The antibody Fv covered a surface made mostly of β-strands, bordered by short loops, on an L,D-transpeptidase catalytic domain-containing protein from Bacillota. All structures and binding effects here were computed, not measured, and may be mistaken.

Target: MAYQIFISVGKKRMTVTRNGRTIRRYPIAVGKMLTPTPVGTYTIINKQPNPGGPFGVMWMGLSAPHYGIHGTNDPSSIGKNVSKGCIRMFNKDVLELSRMVPVGTRVYIGR

Starting design: VH: QVQLVQSGAEVKKPGSSVKVSCKASGGTIRNYPISWVRQAPGQGLEWMGGIKEEADFTNYAQKFQGRVTITADESSAYMELSSLRSEDTAVYYCATGDPTSSSNAFDYWGQGTLVTVSS VL: DIQMTQSPSTLSASVGDRVTITCRASQNIYNHLAWYQQKPGKAPNLLIYKASNLQTGVPSRFSGSGSGTEFTLTISSLQPDDLATYYCQQQFAGDTFGQGTKVEVK

This is the structural model for those sequences.
């Protein structure tokens, strides 16, 4: 059983596949113009439940230093270009995601 | 378990475009994350970009951004490279991994398509 | 960007020799490394994934080891069929290939 995560910065959408098939799509927030979410291919390197503050209930670090997929204390930000580059999710969505995908999961970030 | 078959060799003039196809045996590529990798004569392997049709996702290496377009239909992926230069003379491969494997490695490669750019 | 440096660039060895090829990453990539064999005129062929796992159908004389920044591909007893160029590829951040190691059989 293999998971992959595909992020479209332009569409502000995350697609999760299992064994090549889409099983989830999530709305996300992405980086501002001056602090864009970095396009590339990455790997989830760690998980930290309850990181606090603007990160909401879950942080999952990426192989790009200082970037992660995390929850939010501002749900109205989802669907917008508002972060300093990290991927924001609704808290319920990032919790569901963190239970599905292991550390080592490939994360593809495209425009 | 999947076999990738590419279109035939092409000879192109500088400034033109080339479109290489990559067809999966058994008729569908939508579950496969298809990458395009090229190799200039006597040189190493260079990743160009990839597509995952099932996820409506495409990504390009920075070096090729603006010149490469990768698309797919149900059975095939396509790589188009525009504004060709002699330096683009290379063998172009499509490659993928087993979508049920967490290896992320390229298990399956097409046979390669030689594109020669000459005046 | 993560740079991958292979050594040696070329080696020449006899049938039966133990051959070792190294790959160094510019930063920690944990075990996210693959090895490929490419014979003249052919597409690359996957040998090893996640640093040490032998791909199905690959002869047991091939093995991979290492983690972090230093990785090794070993051929325990070189065969004539092993004439090829070998590439490492990191899969941690991006997909970067090493420059290749050409193995020639004496």
């Amino acid at each position: 059983m293999a998971y992959q995560i595909f992020i479209s910065v332009g569409k502000k959408r995350m697609t999760v596949t299992r064994n090549g098939r889409t099983i989830r799509r999530y709305p996300i927030a992405v980086g501002k113009m001056l602090t864009p979410t970095p396009v590339g291919t990455y790997t989830i390197i760690n998980k930290q439940p309850n990181p606090g503050g603007p990160f909401g209930v879950m942080w999952m670090g990426l192989s790009a230093p200082h970037y992660g997929i995390h929850g939010t204390n501002d749900p109205s930000s989802i669907g917008k270009n508002v972060s300093k580059g990290c991927i924001r999710m609704f808290n319920k969505d990032v919790l569901e995601l963190s239970r599905m995908v292991p550390v080592g999961t490939r994360v593809y970030i495209g425009r | 378990q999947v076999q990738l078959v590419q279109s035939g060799a092409e000879v192109k003039k500088p400034g033109s475009s080339v479109k290489v196809s990559c067809k999966a045996s058994g008729g569908t590529i939508r579950n496969y994350p298809i990458s395009w990798v090229r190799q200039a004569p006597g040189q190493g392997l260079e990743w160009m970009g990839g597509i995952k049709e099932e996820a409506d996702f495409t990504n390009y290496a920075q070096k090729f951004q603006g010149r490469v377009t990768i698309t797919a239909d149900e059975s095939s992926a396509y790589m188009e490279l525009s504004s060709l230069r002699s330096e683009d003379t290379a063998v172009y491969y499509c490659a993928t991994g087993d979508p049920t494997s967490s290896s992320n490695a390229f298990d399956y490669w097409g046979q390669g398509t030689l594109v020669t750019v000459s005046s | 960007d993560i740079q991958m440096t292979q050594s040696p660039s070329t080696l020449s060895a006899s049938v039966g020799d133990r051959v070792t090829i190294t790959c160094r990453a510019s930063q920690n990539i944990y075990n996210h490394l693959a090895w490929y064999q490419q014979k003249p005129g052919k597409a690359p062929n996957l040998l090893i994934y996640k640093a040490s796992n032998l791909q199905t159908g690959v002869p047991s004389r091939f093995s991979g080891s290492g983690s972090g920044t230093e990785f090794t591909l070993t051929i325990s007893s070189l065969q004539p069929d092993d004439l090829a160029t070998y590439y490492c590829q990191q899969q941690f951040a991006g997909d970067t290939f090493g420059q290749g190691t050409k193995v020639e059989v004496k």

Numbering runs sequentially along each chain, without an antibody scheme. Binder residues carry VH or VL, and unprefixed residues are the target's.

At the start, CDR-H2 lay over a largely hydrophobic patch around F6 and Y108, flanked by the basic K11, R13 and R21. CDR-H3 reached N19 and R106, while CDR-L3 paired its backbone with T41 and T43. Each mutant was built on the working design, the best so far, and compared with it.

## Mutant 1: VH F57L, VL D95E

VH F57 in CDR-H2 rested on F6, Y108, I109 and G110, and VL D95 in CDR-L3 formed a salt bridge with R106. Against the working design, this mutant was predicted to bind more weakly and was dropped. The glutamate kept the bridge, while the leucine traded I109 for I7. A poorer fit without the flat ring was plausible, though the pair was not separated.

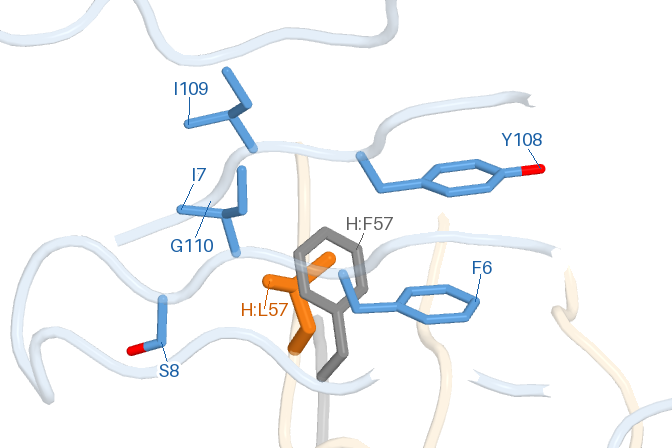
VH F57L near F6, Y108 and G110, with the old side chain gray, the new one orange and target residues blue. Throughout, dashed lines are the polar contacts of just the one model drawn; the text follows the consensus of the predictions, so the two can differ.

## Mutant 2: VH F57D

Here the same ring, lying over F6 and Y108, became aspartate. The thing to know about VH F57D is that it greatly weakened the predicted interaction. No reliable bound arrangement emerged. Aspartate probably failed both to cover the patch and to repay the cost of stripping water from its charge.

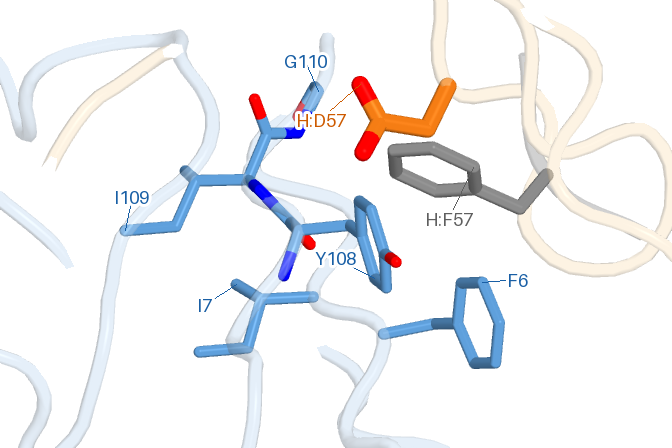
VH F57D with F6, I7, Y108, I109 and G110.

## Mutant 3: VH E54D, VH S102D

VH E54 in CDR-H2 lay against R21 and T22 and hydrogen-bonded to T22, while VH S102 in CDR-H3 only grazed A2. The bottom line was improved predicted binding, and both substitutions entered the working design.

VH D54 gave up those contacts for a backbone hydrogen bond to R25, and VH D102 still just brushed A2. Nearby, VH K52 gained a hydrogen bond to the G20 backbone and VH P33 met F6. The shorter acid may have let the loop settle, but neither substitution could be credited alone.

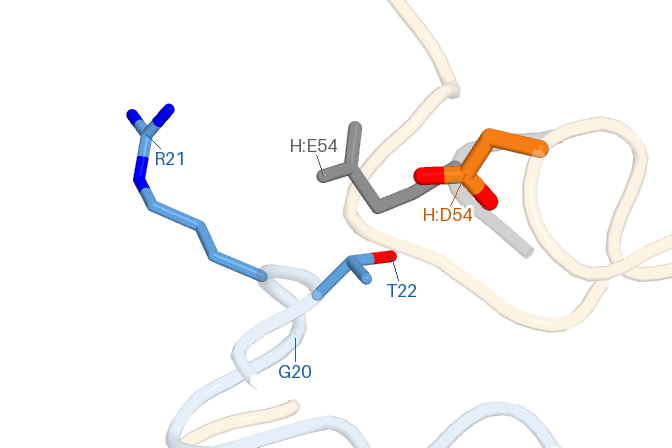
VH E54D beside G20, R21 and T22.

## Mutant 4: VH F57V, VH N59A, VH T100Y, VL G94Y

VH F57 covered the F6 patch, VH N59 skimmed V39, G40 and I109, and VH T100 leaned on N19. The VL G94 backbone bonded to T41 and R106. For predicted binding, this set was strongly detrimental.

The valine lost I109 and G110, the alanine barely reached I109, and VH Y100 stayed on N19. VL Y94 gained G40 and Y42 but lost the R106 bond. Losing the phenyl ring or the flexible glycine may have outweighed the additions.

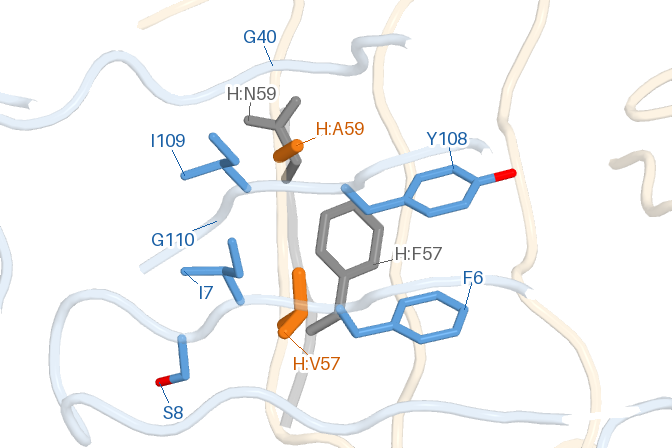
VH F57V and VH N59A with F6, G40, Y108 and I109.

## Mutant 5: VH N31E, VH K52W, VH P99S, VL H32D

VH K52 lay on F6 and bonded to the G20 backbone, and VH P99 rested on N19. VH N31 grazed G20 and R21, as VL H32 did T43. Relative to the working design, these substitutions sharply weakened the modelled association. No dependable pose remained to explain why, though a bulky tryptophan replacing the slender lysine was one suspect.

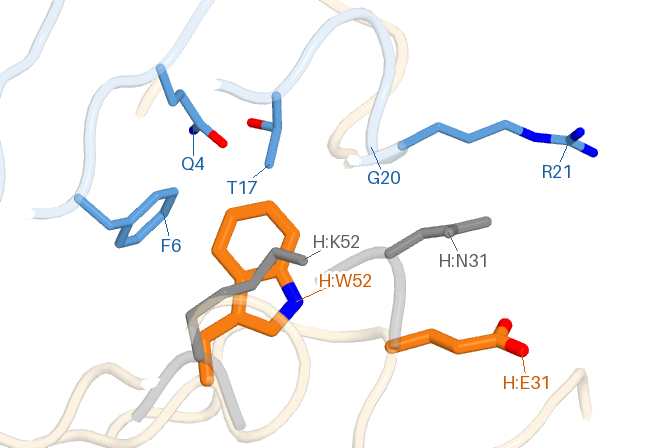
VH K52W and VH N31E near F6, T17, G20 and R21.

## Mutant 6: VL H32L, VL F92N

VL H32 in CDR-L1 hardly reached T43. VL F92 in CDR-L3 sat against I45 and S63, its backbone bonded to T43 and S63. Compared with the working design, the mutant was predicted to bind far more weakly.

The leucine settled on T43, while the asparagine made hydrogen bonds to S63 but lost I45 and T43. Polar bonds, which compete with water, probably could not replace the ring's nonpolar contact.

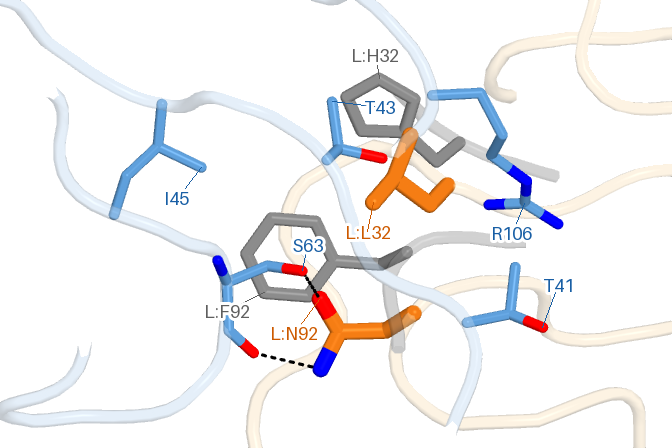
VL F92N and VL H32L with T43, I45 and S63.

## Mutant 7: VH K52Y

Tyrosine replaced the lysine that touched F6 and bonded to the G20 backbone. This single substitution greatly weakened the predicted interaction. VH Y52 kept both contacts and added T17, although VH T100 left N19. The contacts did not explain so large a loss; lysine's flexibility or charge may have mattered.

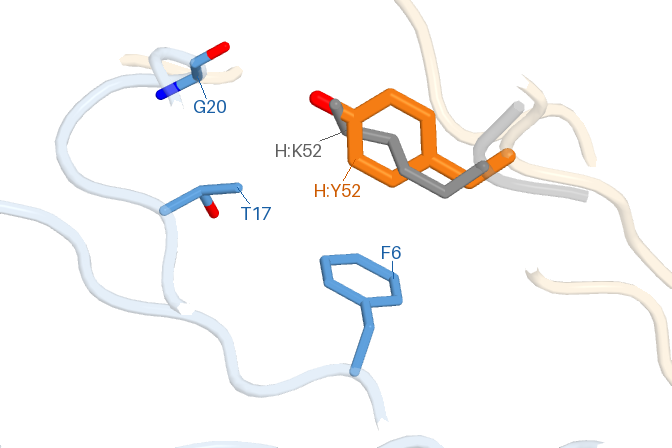
VH K52Y with F6, T17 and G20.

## Mutant 8: VH N31H, VH F57R, VH T100F, VH D102H

VH F57 occupied the hydrophobic patch and VH T100 touched N19, while VH N31 brushed G20 and R21 and VH D102 brushed A2. The bottom line was much poorer predicted binding, with no credible placement on the target. As in mutant 2, putting a charge on the patch was a likely cause, though it was not isolated here.

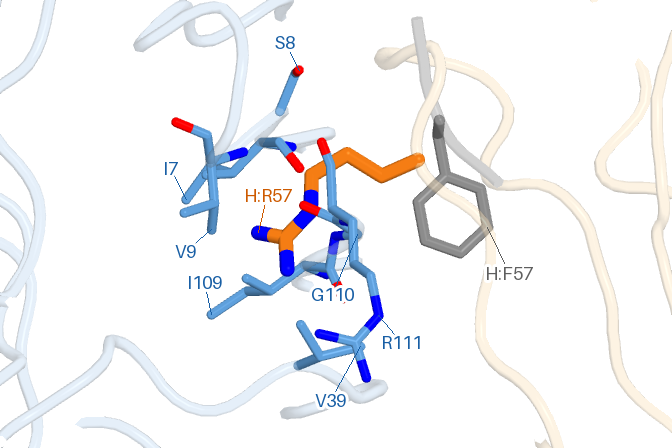
VH F57R, laid onto the earlier design's pose, near I7, I109, G110 and R111.

## Mutant 9: VH D54M, VH F57M, VH N104K, VL F92L

The VH D54 backbone bonded to R25, and VH N104 in CDR-H3 lay against R106. VH F57 covered F6 and Y108, and VL F92 covered I45 and S63. As far as predicted binding went, the combination was highly detrimental.

The Fv shifted. VH M57 left F6, which VH M54 now touched, and VL L92 moved to G40 and T41. VH K104 barely reached R106, perhaps through charge repulsion. Removing both rings may have cost the Fv its register.

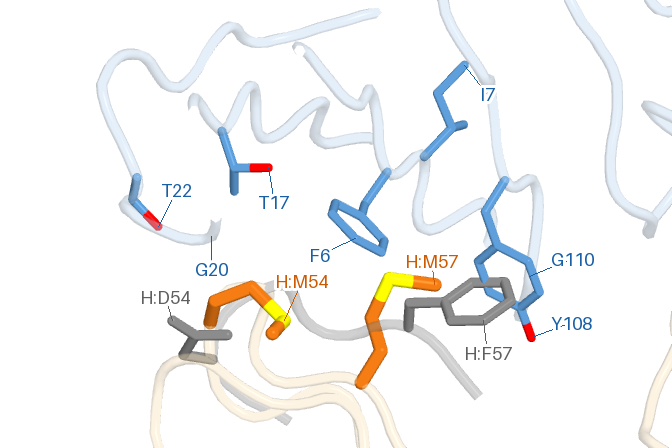
VH F57M and VH D54M with F6, I7, T17, T22 and Y108.

## Mutant 10: VH K52L, VH D54T, VL F92I, VL D95G

VH K52 engaged F6 and G20, VH D54 reached R25, VL F92 lay on I45 and S63, and VL D95 paired with R106. Relative to the working design, the modelled association was much weaker, and no pose could be trusted. The substitutions removed a ring and charged partners together, so blame could not be assigned.

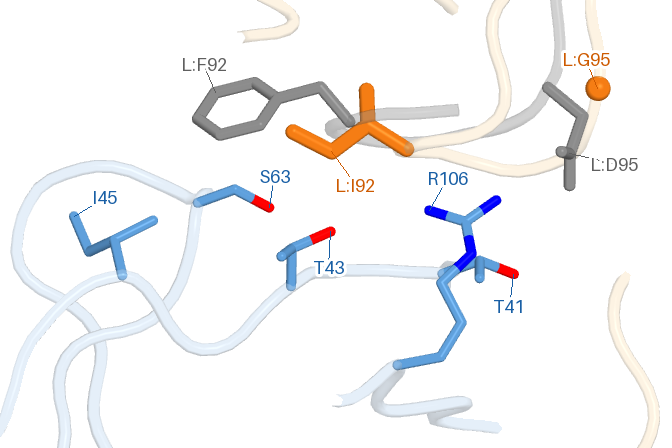
VL F92I and VL D95G, laid onto the earlier design's pose, near T43, I45, S63 and R106.

## Mutant 11: VH N31Y

VH N31 in CDR-H1 made only glancing contact with G20 and R21. Against the working design, the tyrosine mutant was predicted to bind more tightly, and it was carried forward.

VH Y31 lay against both residues and hydrogen-bonded to R21, while VH D54 picked up hydrogen bonds to T22. Tyrosine probably suited this edge because its ring could reach the exposed glycine and arginine while offering a polar tip.

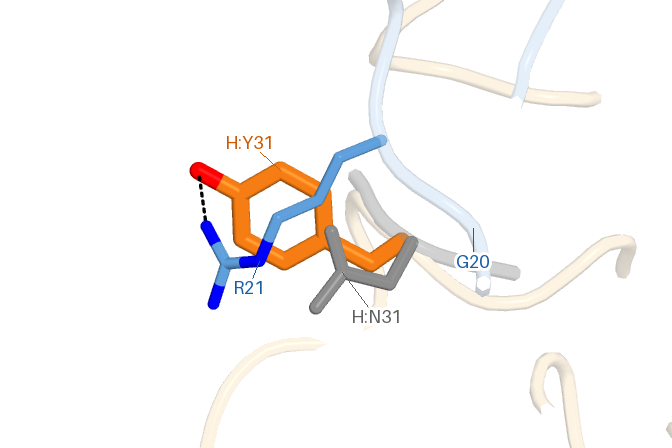
VH N31Y with G20 and R21.

## Mutant 12: VH D54R, VH F57I, VH T58V, VH T100D

VH D54 now bonded to T22, and the contacts of VH F57 included I7. VH T58 skimmed G110, and VH T100 rested on N19. Together, these substitutions severely weakened the predicted interaction and left no convincing pose. Plausibly, isoleucine fitted the patch poorly and arginine was repelled by the basic surroundings.

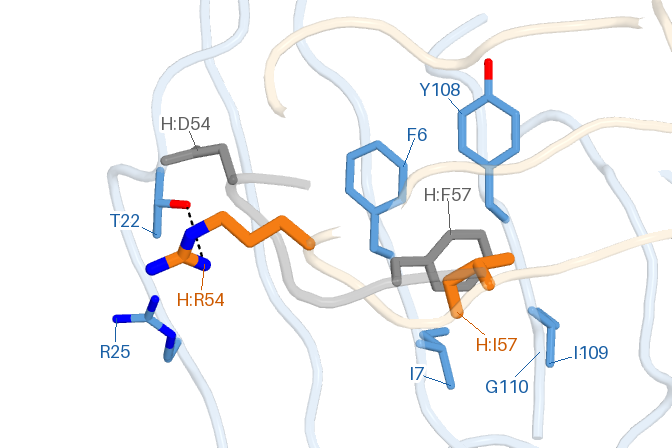
VH F57I and VH D54R near F6, T22, R25 and Y108.

## Mutant 13: VH D54N

The aspartate bonded to the side chain and backbone of T22 became its neutral amide. The bottom line was poorer predicted binding. VH N54 turned its side chain to the G20 backbone, reaching T22 and R25 through its own backbone. Since size hardly changed, the negative charge probably helped near R21 and R25, even without a direct salt bridge.

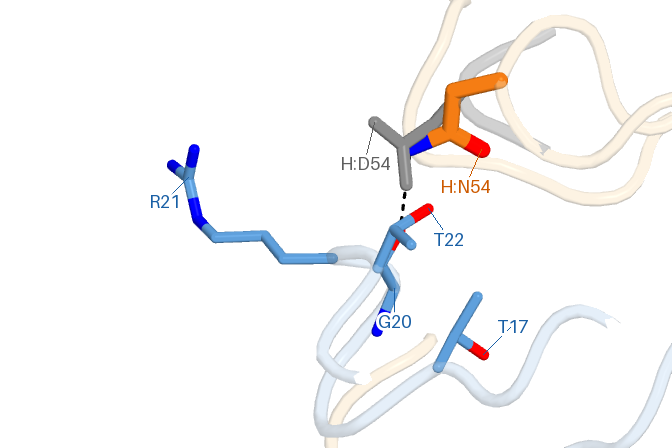
VH D54N with T17, G20, R21 and T22.

## Mutant 14: VH N104W, VL H32R

VH N104 lay against R106, and VL H32 grazed T43 and G104. For predicted binding, the pair was detrimental. The tryptophan gained no partner beyond R106, the arginine found no stable contact, and VL Q91 lost its backbone bond to T43. The extra bulk seemed to disturb a neighbour without adding interface.

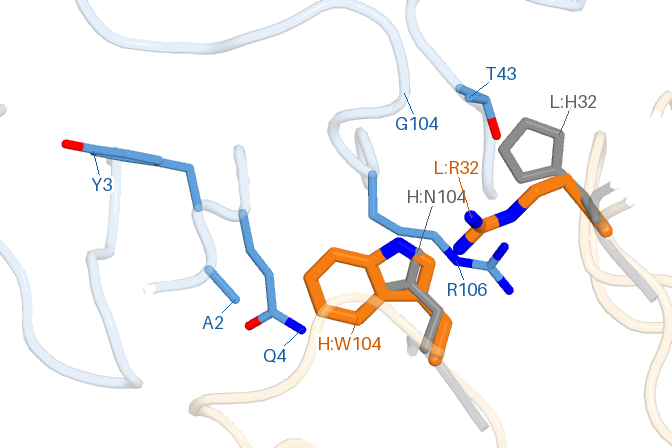
VH N104W and VL H32R near Q4, T43, G104 and R106.

## Mutant 15: VH N104Y, VL Y30R, VL Q91I, VL A93R

VH N104 touched R106, and VL Y30 in CDR-L1 had no lasting partner. In CDR-L3, the VL Q91 backbone bonded to T43, and VL A93 skimmed T41, Y42 and S63. Relative to the working design, these substitutions strengthened the modelled association, and all were kept.

VH Y104 spread over Q4, T105 and R106 and bonded to the backbones of Y3 and R106, while VL I91 pressed against R106. VL R30 lay on I45, and VL R93 on Y42, S63 and A64; they bonded to the backbones of I45 and S63, respectively. Longer side chains that combined packing with hydrogen bonding probably extended the footprint, though their separate shares were unknown.

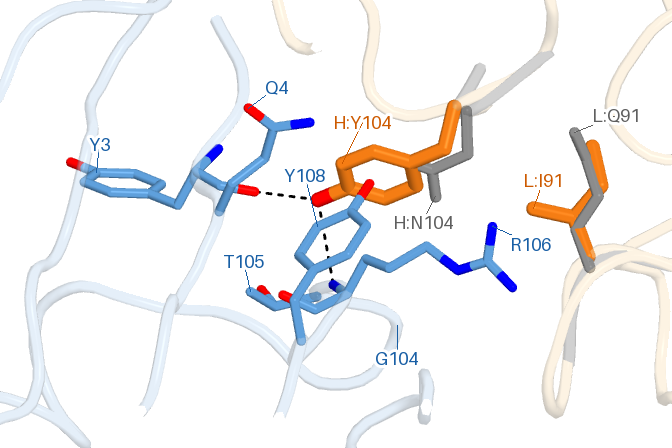
VH N104Y and VL Q91I with Y3, Q4, T105 and R106.

## What the target wanted

Mutant 15 was the best design overall, with a confidently modelled interface and far stronger predicted binding than the start. It carried VH N31Y, VH E54D, VH S102D, VH N104Y, VL Y30R, VL Q91I and VL A93R.

Final design: VH: QVQLVQSGAEVKKPGSSVKVSCKASGGTIRYYPISWVRQAPGQGLEWMGGIKEDADFTNYAQKFQGRVTITADESSAYMELSSLRSEDTAVYYCATGDPTSDSYAFDYWGQGTLVTVSS VL: DIQMTQSPSTLSASVGDRVTITCRASQNIRNHLAWYQQKPGKAPNLLIYKASNLQTGVPSRFSGSGSGTEFTLTISSLQPDDLATYYCQQIFRGDTFGQGTKVEVK

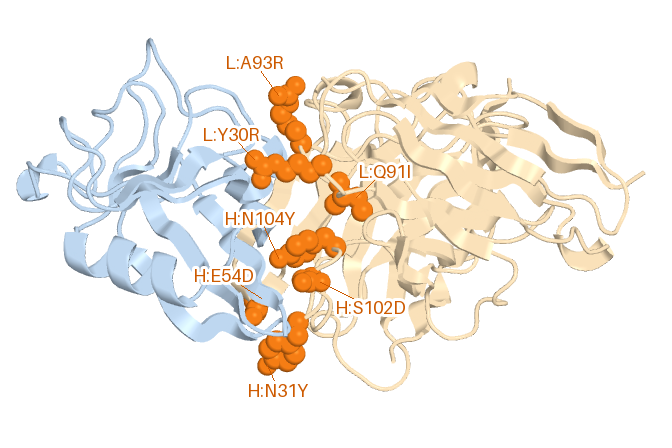
The final complex, with the target pale blue, the binder pale orange and side chains that differ from the start as orange spheres.

The predictions favored phenylalanine at VH 57 over the F6 and Y108 patch, lysine at VH 52 beside F6 and G20, aspartate at VH 54 near T22, and tyrosine at VH 31 against G20 and R21. Single substitutions supported each of these choices.

On evidence from combined substitutions only, they favored keeping VL F92 on I45, VL G94 against T41 and VL D95 paired with R106. They also favored VH Y104 and VL I91 around R106, with arginines at VL 30 and VL 93 reaching exposed target backbone.

They argued against charged or aliphatic replacements for either phenylalanine where these were tried, a ring at VH 52, and losing the acid at VH 54. The predicted gains came from preserving the central contacts, adjusting CDR-H2 conservatively and extending side chains that had barely reached the target.